# Mutating a minibinder against a ribbon-helix-helix protein

A phenylalanine in a loop rich in polar and basic residues marked the site on this target, a ribbon-helix-helix domain-containing protein from Puniceispirillum. All structures and outcomes here were computed, and none was tested experimentally.

Target sequence: MIQKRQKRNVRLAHLRTTIVLEPYIWECISDIMQRESIDLDWFCQEIDKRRQFSSLASSMRIVTLFYFRLLAHSYENSMKKQKAGTPILSAPTTARNPVDHLKSDNLRSAFNRFARNEKRV

Starting binder, 90 residues: DEVEKFLKKVKKLGKKKGYVAFYYEEGPRVRVYQEIKDDDDDDDEEDGYRVIVNVAYQDGRFIFRVASDDKDFKKDFKKELYKILDELEQ

Predicted complex (target, then binder):
Amino acid sequence: MIQKRQKRNVRLAHLRTTIVLEPYIWECISDIMQRESIDLDWFCQEIDKRRQFSSLASSMRIVTLFYFRLLAHSYENSMKKQKAGTPILSAPTTARNPVDHLKSDNLRSAFNRFARNEKRV
Amino acid sequence: DEVEKFLKKVKKLGKKKGYVAFYYEEGPRVRVYQEIKDDDDDDDEEDGYRVIVNVAYQDGRFIFRVASDDKDFKKDFKKELYKILDELEQ
Repeated sequence: MIQKRQKRNVRLAHLRTTIVLEPYIWECISDIMQRESIDLDWFCQEIDKRRQFSSLASSMRIVTLFYFRLLAHSYENSMKKQKAGTPILSAPTTARNPVDHLKSDNLRSAFNRFARNEKRV
Repeated sequence: DEVEKFLKKVKKLGKKKGYVAFYYEEGPRVRVYQEIKDDDDDDDEEDGYRVIVNVAYQDGRFIFRVASDDKDFKKDFKKELYKILDELEQ
């Protein structure tokens, strides 16, 4: 069975457009949006601001990849600290929530890494 | 400032040519967009718009690229860009 790419409408600050991505990529983006308490339009607008020449679809794939790589690294570091016998008295204190933090460390880092990657070209 | 003045003139030029154009304070830069029509109606098109002009001010200089399938548009737009630069150097 061949997976069809999925088209979704998004609103950027200055225009409405469509983006076509693979279903699994949309699942990953939905996961990011849930974790970070953001919507698709905002996510796309923040990526659009930072891209130089990459297409919006390509940029979204790259940011999504960076986000989960950074998230995995964060969990890996947390596990190393538990093995060292340093108690984690609480999970990373996101008491202010991902939206307030923005903008969690993972999301902010993914945007910043994407922006640095775009400037190399 | 002179950078903003130039970039807003580039935005106006893009609009004059019949395209969507937008000035971004972050950067700063201007993009001109061309809608990708459904005439070919093929699932390979990932974006609904493509950037055909990107003009940015970075590290004390303007960086620009005009990328369009229309060779007359590219030549004309570049000519108009340099004309605007000459006017502002006065």

The binder's β-strands faced target His14, Leu15, Asp48 and Phe53, while an acidic binder loop ran along target Thr17 to Val20. A script chose the mutations, applying each round's to the current lead, initially the starting binder.

## Round 1: Ala67→Lys

Ala67→Lys was predicted to be beneficial and became the current lead. On the binder's fourth strand, alanine had made no lasting contact, whereas lysine reached target Phe53. Its long aliphatic stem probably suited the aromatic ring.

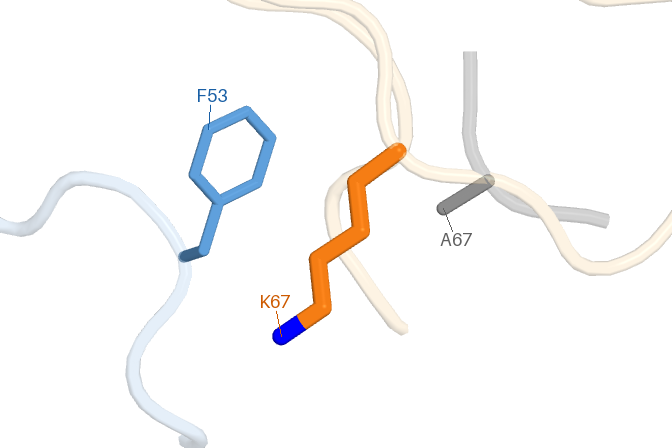
Ala67→Lys beside target Phe53, with the old side chain gray, the new one orange and target residues blue. Here and below, any dashes link polar atoms that lie close in one sampled model; the text counts only contacts that most of the models share.

## Round 2: Gln58→Asp/Lys67→Met

Gln58→Asp/Lys67→Met was predicted to be strongly deleterious and was dropped. Gln58, on the third strand, had grazed target Lys119, and Lys67 had rested against target Phe53. The variant could not be placed reliably, and neither mutation could be blamed individually.

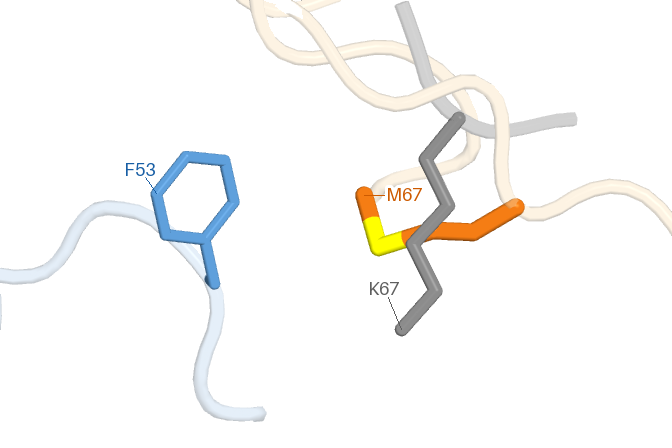
Lys67→Met near target Phe53.

## Round 3: Phe22→Arg

The prediction for Phe22→Arg was strongly deleterious, so the current lead stood. This first-strand ring had lain against target Ala13 and His14. With arginine, no trustworthy binding mode emerged, perhaps because a flexible cation substituted poorly for a ring.

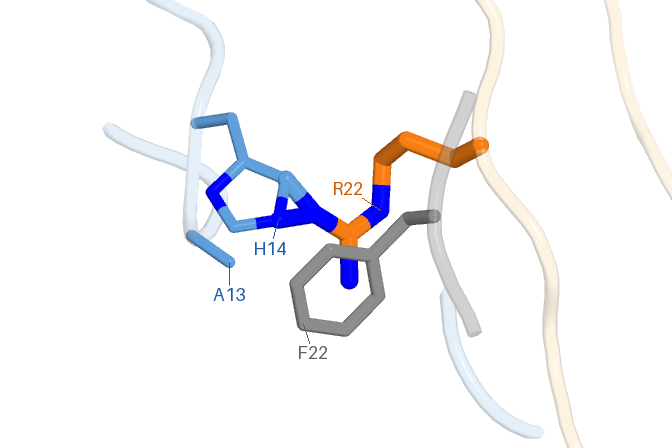
Phe22→Arg beside target Ala13 and His14.

## Round 4: Arg31→Lys/Arg65→Gly

Together, Arg31→Lys/Arg65→Gly were predicted to be beneficial, and both were carried forward. On the second strand, Lys31 kept the salt bridge to target Asp48 and the hydrogen bonds to the Asp48 and Arg51 backbone, but lost the bond to Lys49. On the fourth strand, Gly65 only skimmed target Phe53, where arginine had rested. Binder Val51 gained contact with target Gln52, while binder Asn54 lost its bond there. The gain could not be assigned to either mutation.

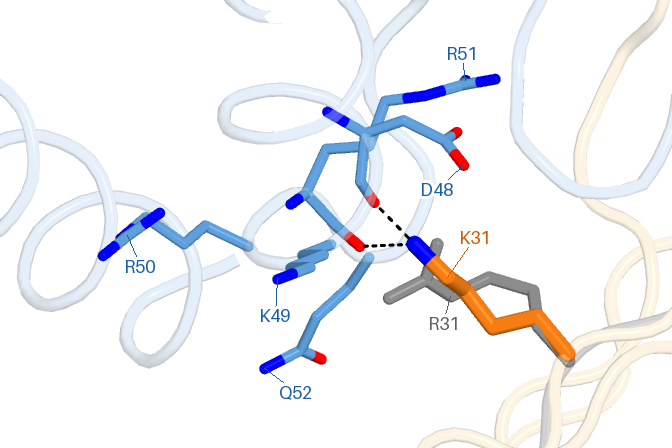
Arg31→Lys among target Asp48, Lys49, Arg51 and Gln52.

## Round 5: Arg29→Lys

Arg29→Lys, predicted to be beneficial, gave the new current lead. The second-strand arginine had only brushed target Lys49 and Gln52, but lysine hydrogen-bonded to the Lys49 backbone. Binder Tyr24 gained a bond to target Gln45, and binder Glu26 and Lys31 settled against Lys49, although Lys31 lost its Asp48 backbone bond. The smaller charged tip may have fitted better here.

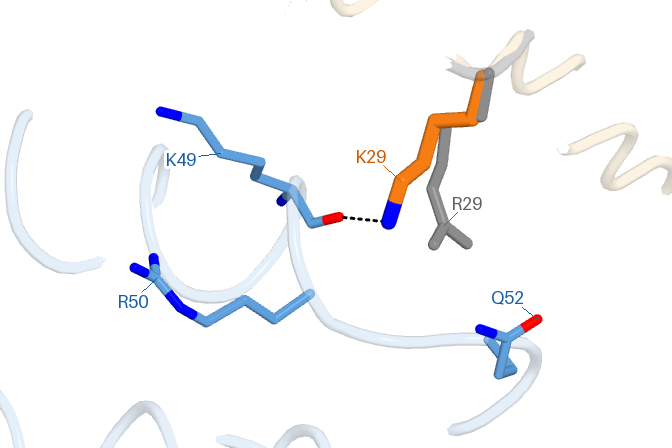
Arg29→Lys near target Lys49, Arg50 and Gln52.

## Round 6: Tyr24→Ile

Tyr24→Ile was predicted to be deleterious and was set aside. The first-strand tyrosine had hydrogen-bonded to target Gln45 and Asp48 while leaning on Lys49. Isoleucine, lacking a hydroxyl, kept only the Lys49 contact, and binder Tyr33 also lost hold of target His14.

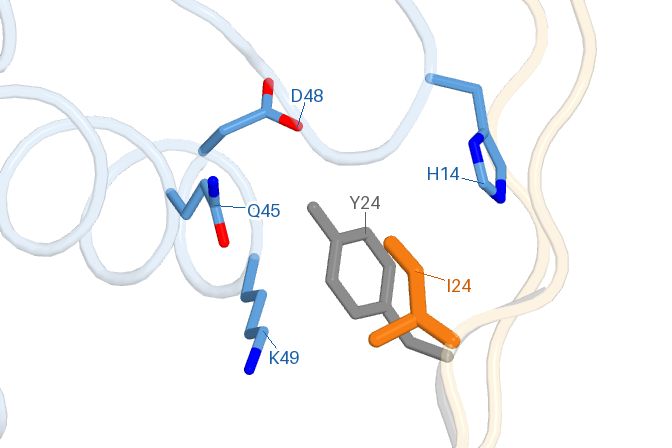
Tyr24→Ile among target His14, Gln45, Asp48 and Lys49.

## Round 7: Tyr24→Glu

For Tyr24→Glu the prediction was deleterious, and tyrosine stayed. Glutamate touched target Lys49 but bonded to neither Gln45 nor Asp48. Both replacements suggested that the position needed a hydrogen-bond donor with tyrosine's reach.

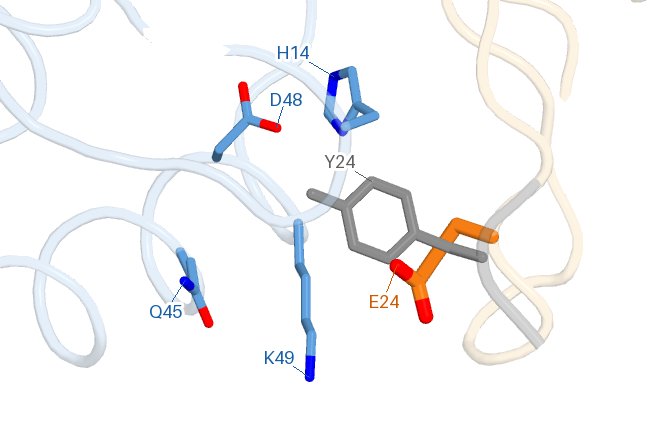
Tyr24→Glu facing target Gln45, Asp48 and Lys49.

## Round 8: Phe22→His

Phe22→His was predicted to be neutral and was not adopted. Histidine lay against target His14 as phenylalanine had, suggesting that a smaller, more polar ring could serve.

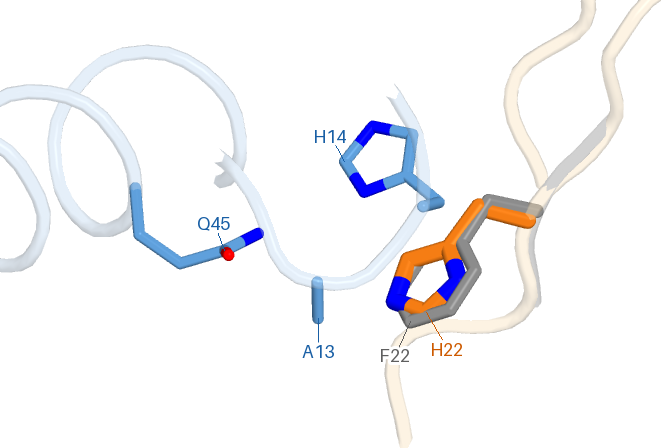
Phe22→His near target Ala13, His14 and Gln45.

## Round 9: Asp43→Asn

The effect of Asp43→Asn was predicted to be neutral, leaving the current lead unchanged. The backbone of this loop residue had hydrogen-bonded to target Arg5, whereas asparagine made no persistent contact. That bond appeared dispensable.

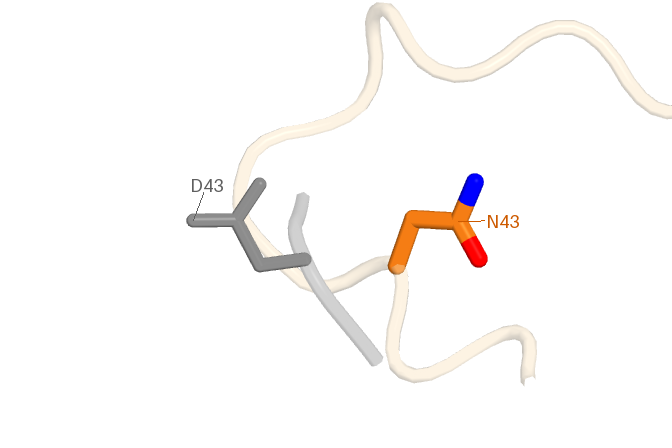
Asp43→Asn, with the old binder laid onto the new pose and no target residue close enough to draw.

## Round 10: Lys31→Met

Lys31→Met came out neutral in the prediction, and lysine was retained. Methionine gave up the target Lys49 contact and Arg51 backbone bond, only skirting Asp48, Arg51 and Gln52. Binder Lys29 picked up a bond to the Arg51 backbone, possibly compensating.

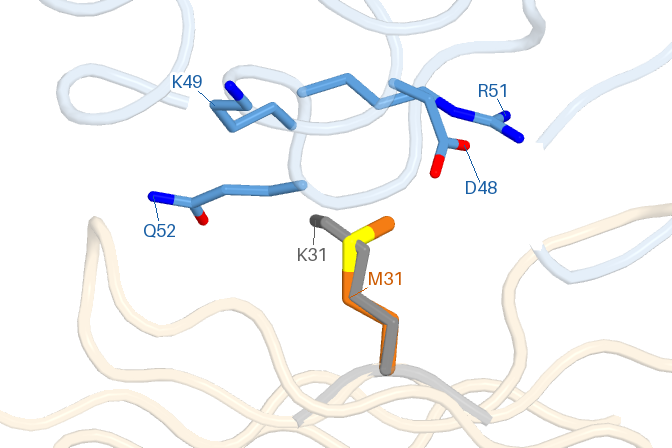
Lys31→Met among target Asp48, Lys49, Arg51 and Gln52.

## Round 11: Phe22→Tyr/Tyr33→Leu

Phe22→Tyr/Tyr33→Leu was predicted to be deleterious and was discarded. Tyr22 kept the target His14 contact and added Ala13. On the second strand, Tyr33 had hydrogen-bonded to target His14 and Asp48 and nestled against Leu15, but leucine merely grazed His14 and Arg51. That loss was the likelier cause, though the pairing left it unproven.

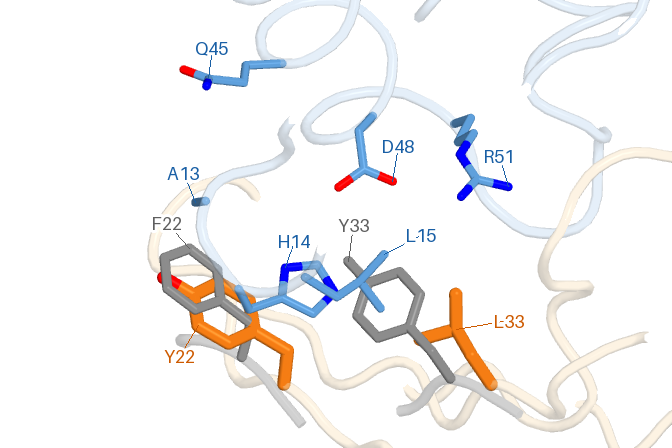
Phe22→Tyr/Tyr33→Leu near target Ala13, His14, Leu15, Asp48 and Arg51.

## Round 12: Tyr33→Glu

Tyr33→Glu was predicted to be strongly deleterious and went no further. No dependable pose was found. Like leucine, glutamate lacked the ring and hydroxyl that had linked target His14, Leu15 and Asp48, and its charge may also have repelled Asp48.

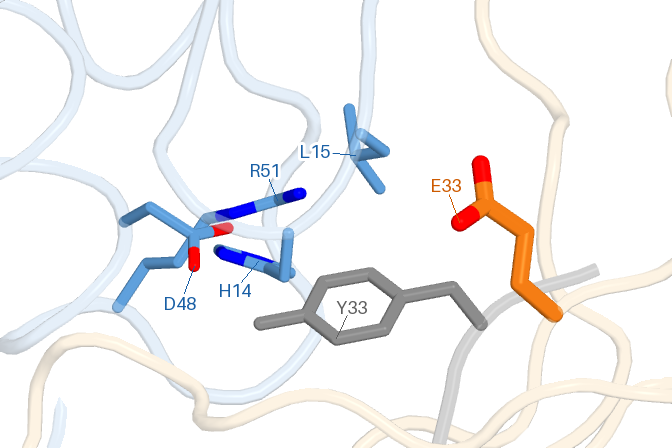
Tyr33→Glu laid onto the earlier design's pose, near target His14, Leu15, Asp48 and Arg51.

## Round 13: Tyr49→Ile

A deleterious effect was predicted for Tyr49→Ile, which was not kept. This third-strand position still touched target Leu15 and Thr17 and even gained a backbone bond to Thr17, so local contacts did not explain the result. Elsewhere, binder Tyr24 lost its bond to target Gln45, perhaps reflecting a shifted fit.

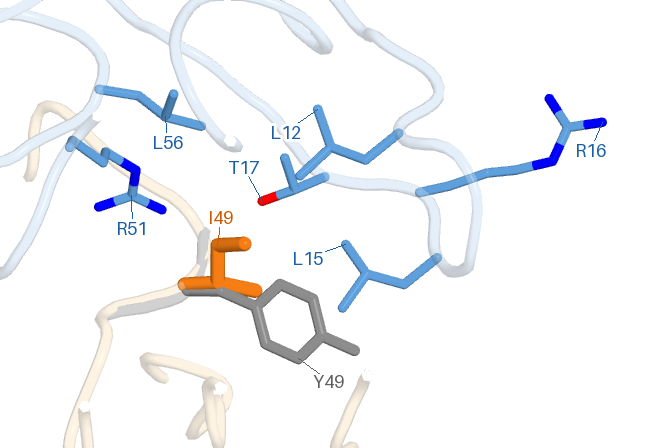
Tyr49→Ile beside target Leu15, Arg16, Thr17 and Leu56.

## Round 14: Val53→Ile

Val53→Ile was predicted to be deleterious, so valine remained. On the third strand, both side chains made only glancing contact with target Phe53, and the contacts offered no explanation.

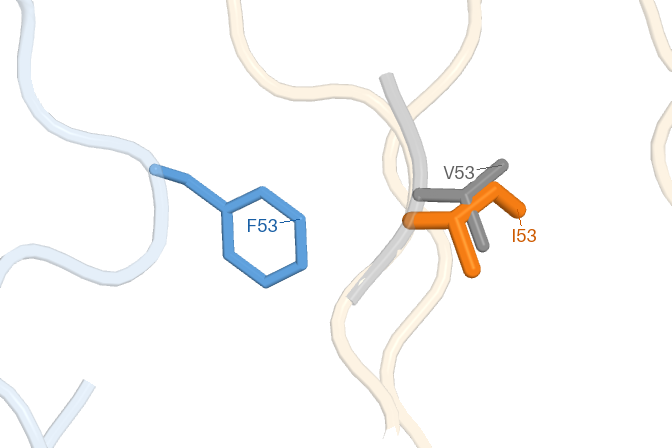
Val53→Ile near target Phe53.

## Round 15: Phe22→Arg

Phe22→Arg, now made in the round 5 design, was predicted to be strongly deleterious and was rejected. Arginine still touched target His14, but binder Tyr33 lost its hold on that residue, and binder Tyr24 lost its bond to target Gln45. The long cation may have unsettled both tyrosines.

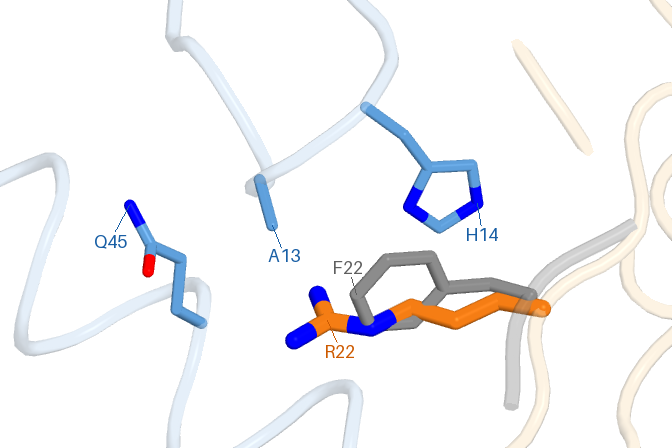
Phe22→Arg near target Ala13, His14 and Gln45.

## Round 16: Val20→Thr

Val20→Thr was predicted to be neutral and was not taken up. This first-strand valine had touched target His14 and Leu15. Threonine, similar in shape but more polar, kept only His14, at no evident cost.

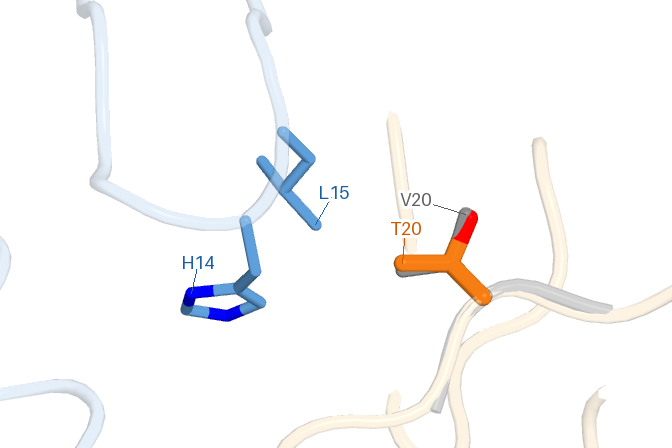
Val20→Thr beside target His14 and Leu15.

## The final design

The best design was that of round 5, carrying Arg29→Lys/Arg31→Lys/Arg65→Gly/Ala67→Lys. It was predicted to be far better than the start, with a confidently modelled interface.

Final sequence: DEVEKFLKKVKKLGKKKGYVAFYYEEGPKVKVYQEIKDDDDDDDEEDGYRVIVNVAYQDGRFIFGVKSDDKDFKKDFKKELYKILDELEQ

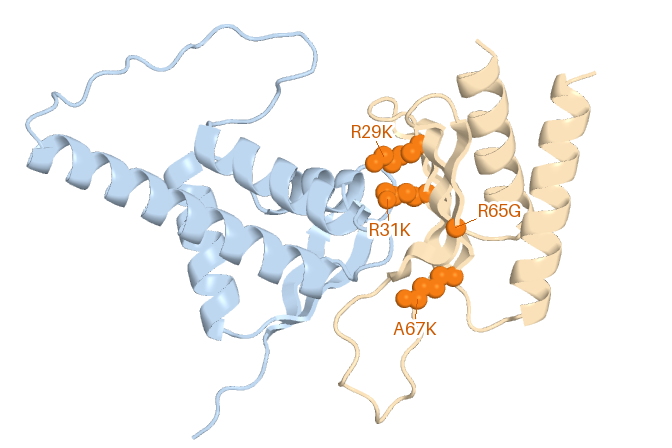
The final complex, with the target pale blue, the binder pale orange and side chains that differ from the start as orange spheres.

## What the predictions favored

The predictions favored tyrosines at binder positions 24 and 33, the first bonding to target Gln45 and Asp48, the second bridging target His14 and Asp48 beside Leu15. Binder position 22 suited a phenylalanine or histidine ring against target His14. Lysine was preferred to arginine at position 29, by the target Lys49 backbone, and to alanine at 67, against target Phe53. Binder positions 20, 31 and 43 tolerated the alternatives tried.

Binder Glu46, Asp47 and Gly48 were never mutated, so their importance was untested. In the model they supplied salt bridges to target Arg5 and Arg61 and backbone bonds along the target's strand and at Leu56 and Ala57.

The predictions argued most strongly against arginine at binder position 22, glutamate at 33, and the pairing of Asp58 with Met67. They also disfavored isoleucine or glutamate at 24, and isoleucine in place of binder Tyr49 or Val53.